# Residue replacements in a minibinder against a bacterial SCP orthologue

The target is a bacterial SCP orthologue domain-containing protein.

Target sequence: MPVILEKDLAQGRAAFEQWKQAARQEPDGHTANPRLPRQVKAMAVRFSLHLLEQKAPGPGVEVRVAPWGAVKILDGPASDPHNLTPPDVIELDPEVWLRLATGITTWADEKDAGHITAVGERDDLSDLLPLY

Starting binder sequence: QRNYYDYDSDFKYFIDFFKEYRDPEEARRWFEKFYEYVEEDYEENGEDEELLEALEEFRREYIEQ

Predicted complex (target, then binder):
Amino acid sequence: MPVILEKDLAQGRAAFEQWKQAARQEPDGHTANPRLPRQVKAMAVRFSLHLLEQKAPGPGVEVRVAPWGAVKILDGPASDPHNLTPPDVIELDPEVWLRLATGITTWADEKDAGHITAVGERDDLSDLLPLY
Amino acid sequence: QRNYYDYDSDFKYFIDFFKEYRDPEEARRWFEKFYEYVEEDYEENGEDEELLEALEEFRREYIEQ
């Protein structure tokens, strides 16, 4: 199941840009969370996760941004019907993910603030960010 | 019986994602986060009451099982 449907890609791109521009207007980028309609934030998340998936395809790490979507990225042991070991998981709130994806904050900034939940060896996506 | 796919595009996305969940506690957590966003829209705009009702029915049928 794709994180964003092909028919929604143009909407998602516009939403991601809208979120980025609004967030850059906030006085402190480290806490940026602009007030935008739910649908804009949701689609911005789905689109930016799609960009991440395109940049680093693979089954190795699941990146979850509840409640809007999740993707698997990077090489590594695949999640397999006969494999009982779960994949590596990274979990982020929507605004945290969007700050990272737009480059308003760095991975280190959000990790130091305690905003990143990660299980597994591959728990640092700094080399893949930002996405634009 | 209601057709959940017709109420909201974000709900359609959530349902498609929910079908792949195997952990009831994670599914519940994701659902409650989604519900919270919709509830905020209703409190601010008053436009999503029917969607809230659909989500409450979904909770009873699939989340609280």

All structures and binding outcomes here are computed predictions, and none has been measured experimentally.

## Step 1

The binder replacements W30Y, E32D and E49K give a predicted gain over the starting design. In helix 2, W30 lies against target residues R64 to P67 and G69. Y30 covers less of this surface but hydrogen-bonds to target R64 and E91, while binder F14 and F17 gain contact with target P67. Positions 32 and 49 make no lasting target contact, so the tyrosine hydroxyl is a plausible, though unisolated, cause. This design becomes the baseline, the best so far, from which further replacements are made.

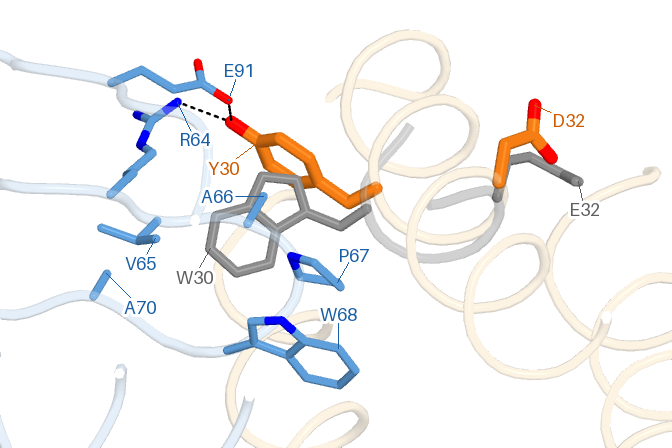
W30Y and E32D near target R64, A66 and E91, with old side chains gray, new ones orange and target residues blue. Throughout, dashed lines are the polar contacts of just the one model drawn; the text counts only contacts that most of the models share.

## Step 2

F14V, E26N and Y30F together rank lower than the baseline, which is kept. Without the hydroxyl, F30 cannot hydrogen-bond to target R64 and E91, and it settles on the surface that W30 occupied. N26 touches R64 but lacks the salt bridge of E26, and the smaller V14 in helix 1 only grazes target P67. The missing polar bonds may account for the loss.

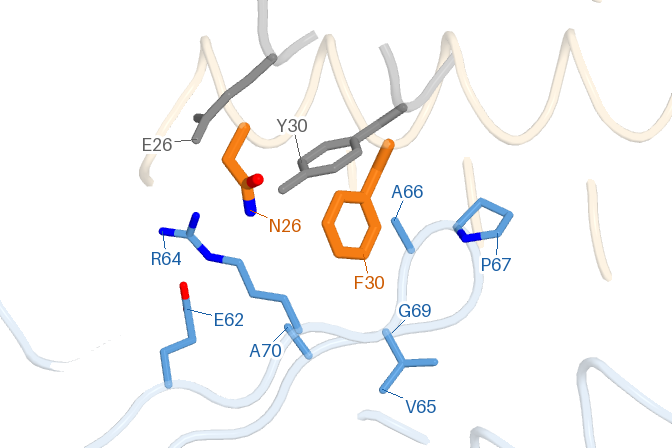
Y30F and E26N beside target R64, A66 and P67.

## Step 3

The combination of Y37E, V38I and D48E is computed to be unfavorable and is dropped. In helix 2, Y37 rests against target R38, P67 and W68, whereas E37 retains only W68. Binder I38 still touches target R38, and E48 preserves the loop's salt bridge to it. Binder F14 and F17 also lose contact with P67. Reduced packing could contribute, but no replacement can be singled out.

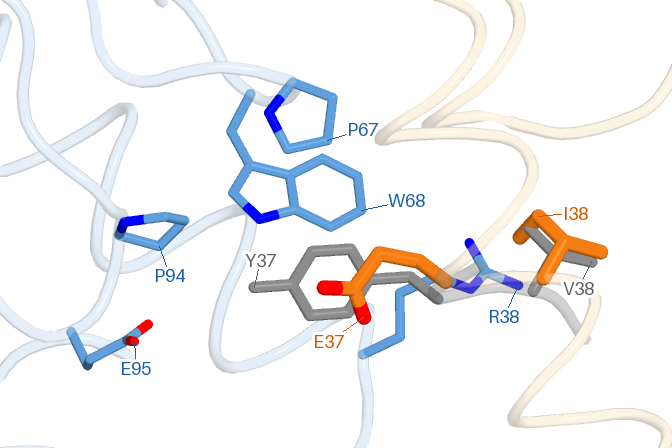
Y37E and V38I with target R38, P67 and W68.

## Step 4

K19L, D41Y and D48Q bring a large predicted loss, leaving the baseline unchanged. Binder D41 in helix 2 and D48 in the following loop both form salt bridges with target R38. Y41 merely brushes target P37 and R38, and Q48 has no stable contact. Position 19 is outside the interface in both designs. Withdrawing two carboxylates from one positively charged arginine is the likely cost.

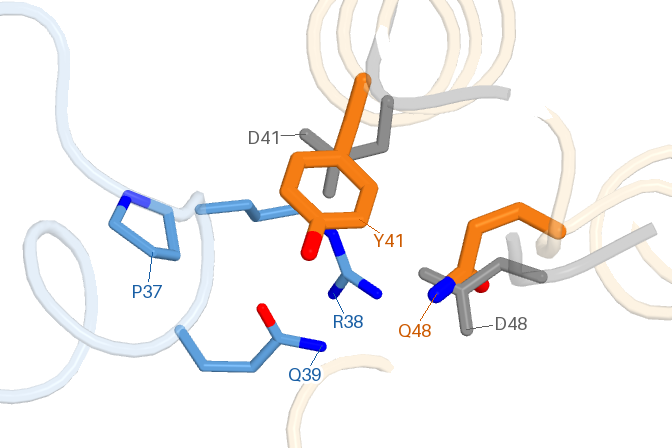
D41Y and D48Q near target P37, R38 and Q39.

## Step 5

Y13W, K33V and F34W rank far lower and are not kept. Y13 in helix 1 packs against target I4, L5 and R46 and hydrogen-bonds to the L5 backbone and target D8. The bulkier W13 loses both bonds and lies against target R46, W68 and G69. V33 keeps target P67 but gives up A66 and the lysine's salt bridge to target D93, while W34 retains the partners of F34. Binder D8 also loses its bridge to target R38. The result suggests that ring size cannot substitute for a well-placed hydroxyl.

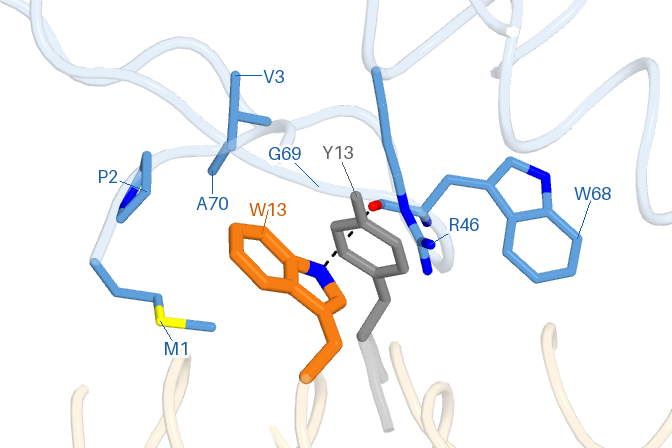
Y13W among target V3, R46, W68 and G69.

## Step 6

D10Y, F14L and K33R are predicted to be very harmful, and the baseline stands. Binder D10 in helix 1 ordinarily bridges target R38 and R46 and packs against W68, while F14 and K33 touch target P67. The variant cannot be placed reliably on the target, so its contacts are unknown. An uncharged ring is probably a poor substitute for a carboxylate between two arginines.

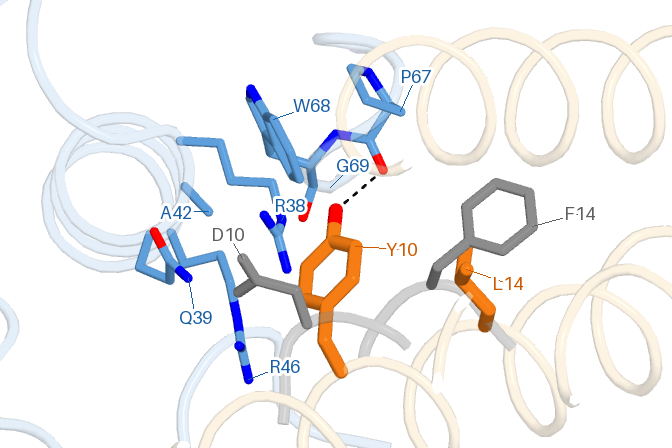
D10Y and F14L with target R38, R46, P67 and W68.

## Step 7

A large predicted loss follows Y13R, F17T and E26Y, which are discarded. R13 hydrogen-bonds to the backbone of target V3, but loses the tyrosine's bonds and puts a positive charge beside target R46. F17 in helix 1 covers target A66, P67, G69 and A70, whereas T17 makes no lasting contact. Y26 trades the salt bridge with target R64 for packing on R64, A66 and E91. Both charge repulsion and lost contacts may contribute.

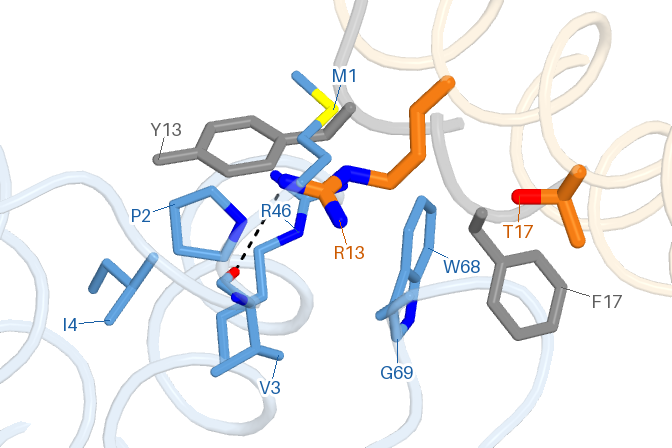
Y13R and F17T near target V3, I4, R46 and W68.

## Step 8

D10E, F17Y and D41E are computed to be strongly unfavorable, so the baseline is retained. E10 keeps the salt bridge to target R46 and touches Q39, but loses R38 and W68, suggesting that length matters here as well as charge. Y17 only skims target A70, leaving the small nonpolar residues that F17 covers. E41 keeps its bridge to target R38 and adds packing and a backbone hydrogen bond there, without rescuing the design.

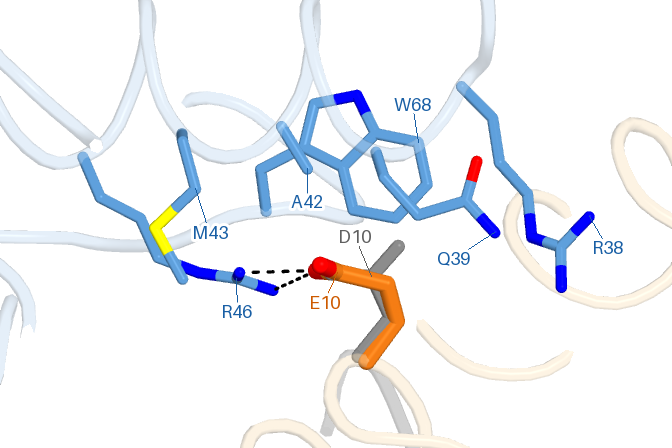
D10E beside target R38, Q39, R46 and W68.

## Step 9

With D8N, F17Y and D41E, the design ranks far below the baseline and is set aside. Binder D8, in the loop before helix 1, forms a salt bridge with target R38 that the neutral N8 cannot maintain. Y17 and E41 behave as in step 8. The shared pair could explain both losses, so the separate costs of D8N and D10E remain uncertain.

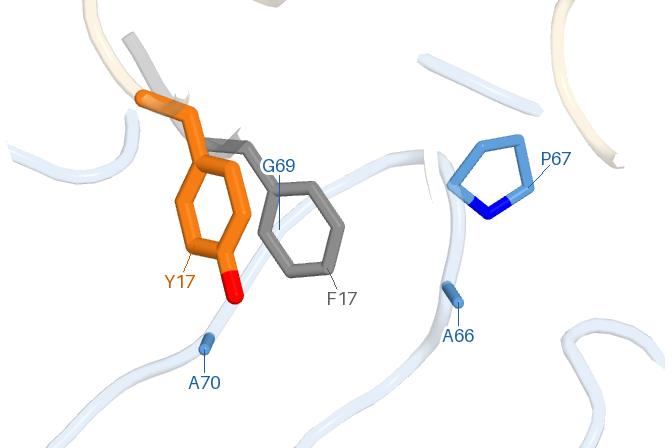
F17Y with target A66, P67, G69 and A70.

## Step 10

D10M, Y13H and F17Q produce a large predicted loss and are not carried forward. No dependable binding arrangement emerges. The replacements remove the charge that engages target R38 and R46, the hydroxyl-bearing ring beside target L5, and the nonpolar ring over target P67. Helix 1 probably cannot spare all of these at once.

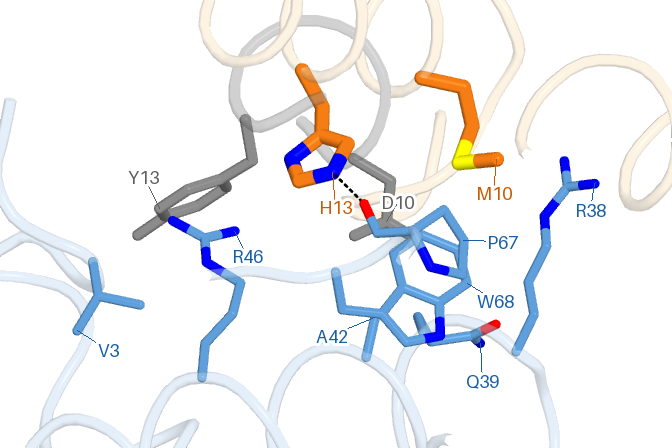
Y13H and D10M near target V3, R38, R46 and W68.

## Step 11

D10N, Y21M and V38A are predicted to be strongly harmful, and the baseline remains. N10 still touches target W68, but a hydrogen bond to R46 takes the place of the salt bridges to R38 and R46. Loop residue Y21 hydrogen-bonds to target E62 and packs against E62 and R64, all of which M21 loses. Binder A38 scarcely reaches target R38, which the valine packs against. Since asparagine nearly matches aspartate in shape, the result is consistent with a need for charge at position 10.

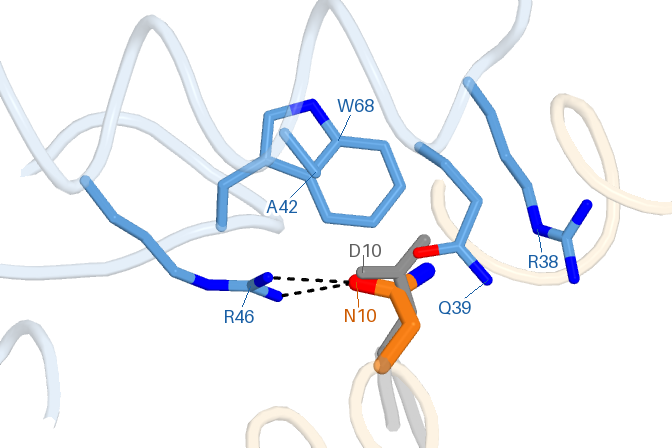
D10N with target R38, R46 and W68.

## Step 12

K33L, Y37E and N45E rank higher, and this design becomes the baseline. In helix 2, L33 gives up the salt bridge to target D93 but keeps packing against A66 and P67, a nonpolar patch that plausibly suits leucine. E37 touches only target W68, and position 45 has no stable contact before or after. Binder E20 gains packing and a backbone hydrogen bond with target M1, while F14 and F17 lose P67.

Y37E and these same shifts also occur in step 3, so they do not by themselves explain either outcome. Leucine at position 33 or the added negative charge at 45 may make the difference.

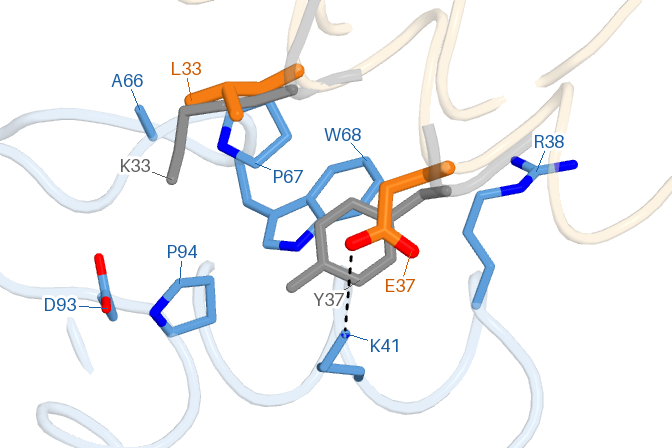
Y37E and K33L near target A66, P67, W68 and D93.

## Step 13

E26L, A27S and I63L are predicted to be harmless but no better, so the baseline is unchanged. L26 still packs against target R64, losing both the glutamate's salt bridge to it and the like-charge approach to target E91. These effects may cancel. Binder Y21 loses a hydrogen bond to R64, and positions 27 and 63 remain off the interface.

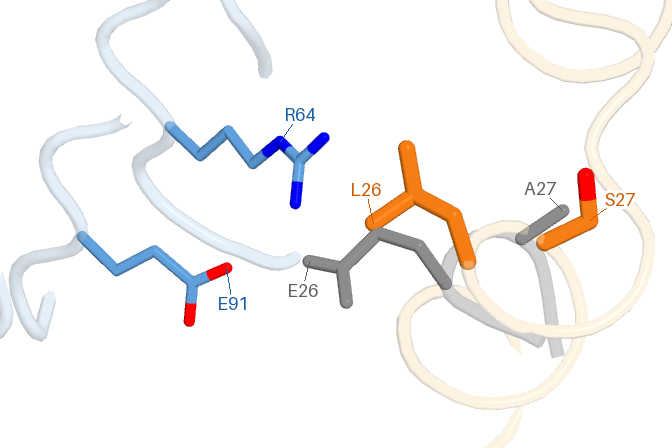
E26L and A27S with target R64 and E91.

## Step 14

Y5R, F11M and Y62H give a predicted loss and are dropped. These binder positions, in the first loop, helix 1 and helix 3, make no lasting target contact in either design, so the contacts offer no explanation. Removing these large aromatic side chains might disturb the binder's own packing.

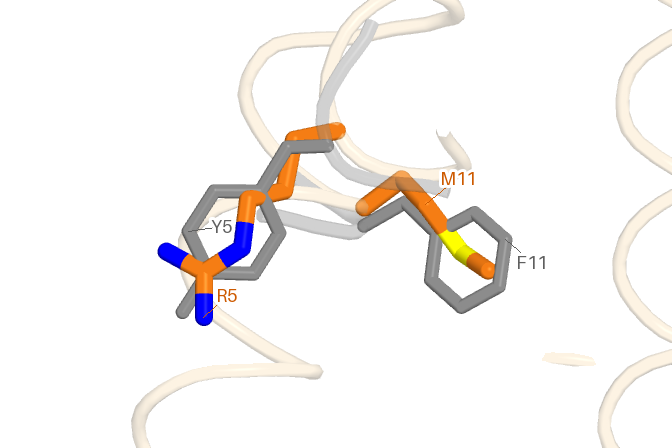
Y5R and F11M, with no target residue near enough to draw.

## Step 15

K19E, P24L and I63L are computed to be unfavorable relative to the baseline, which is kept. None of these positions engages the target before or after. Binder Y21, however, loses its packing on target E62 and its hydrogen bond to R64. Positions 19 and 24 flank its loop, so an indirect effect on loop shape is possible.

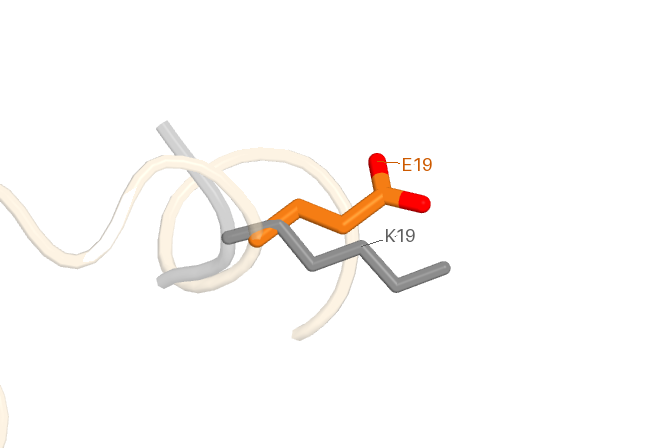
K19E, with no target residue within drawing range.

## Step 16

K19E, E40K and Y62H rank much lower and are not adopted. Neither the old nor the new side chains contact the target consistently. Binder Y21 again loses packing on target E62, and binder E26 loses packing on R64. K40 adds positive charge in the vicinity of target R35, which may be unfavorable, but the contacts do not explain a loss this large.

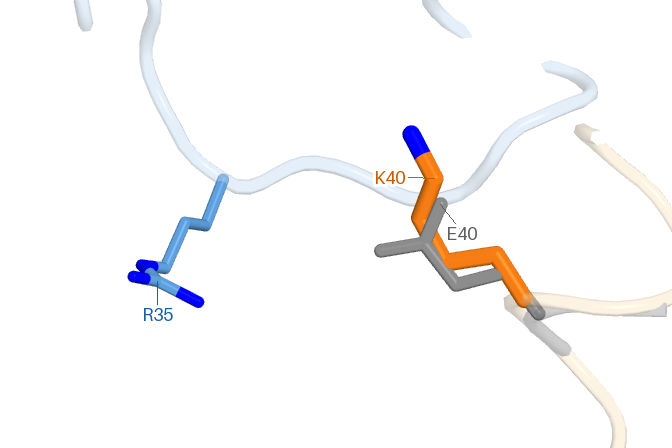
E40K with target R35.

## The resulting design and the target's preferences

The best design overall comes from step 12 and carries W30Y, E32D, K33L, Y37E, N45E and E49K. It ranks higher than the start, and its interface is predicted with confidence.

Final binder sequence: QRNYYDYDSDFKYFIDFFKEYRDPEEARRYFDLFYEEVEEDYEEEGEDKELLEALEEFRREYIEQ

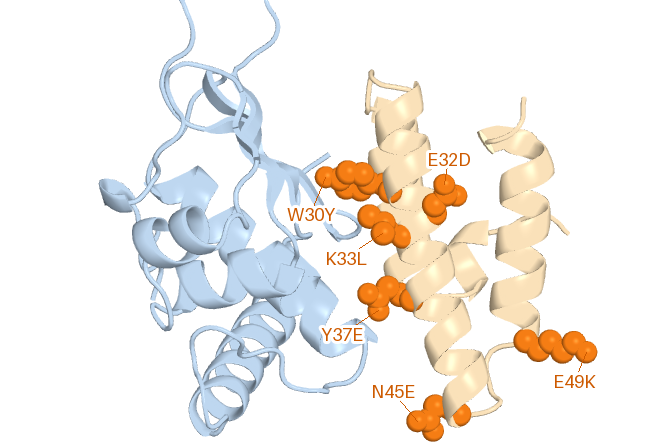
The whole final complex, with the target pale blue, the binder pale orange and side chains that differ from the start as orange spheres.

The predictions favor acidic side chains facing the target's arginines, although no replacement is tested alone. Binder D10 bridges target R38 and R46, binder D8 and D41 also pair with R38, and binder E44 pairs with R35. Every design that alters D8, D10 or D41 ranks far lower, even when glutamate preserves the charge.

Tyrosine is favored where a ring can both pack and hydrogen-bond. Binder Y13 does so at target L5, Y21 at target E62, and Y30 along target A66, P67 and G69, where its final hydrogen bond is to the G69 backbone. The surface from target A66 to W68 suits the nonpolar binder residues L33 and F34, and binder V38 packs against target R38. Position 26 accepts leucine as well as glutamate.

The predictions argue against neutralizing the acidic cluster, placing positive charge beside target R46, or exchanging F17 for a more polar residue, even though F17 has no steady target contact in the final design. Positions outside the interface also call for care, since changes confined to them can bring a predicted loss.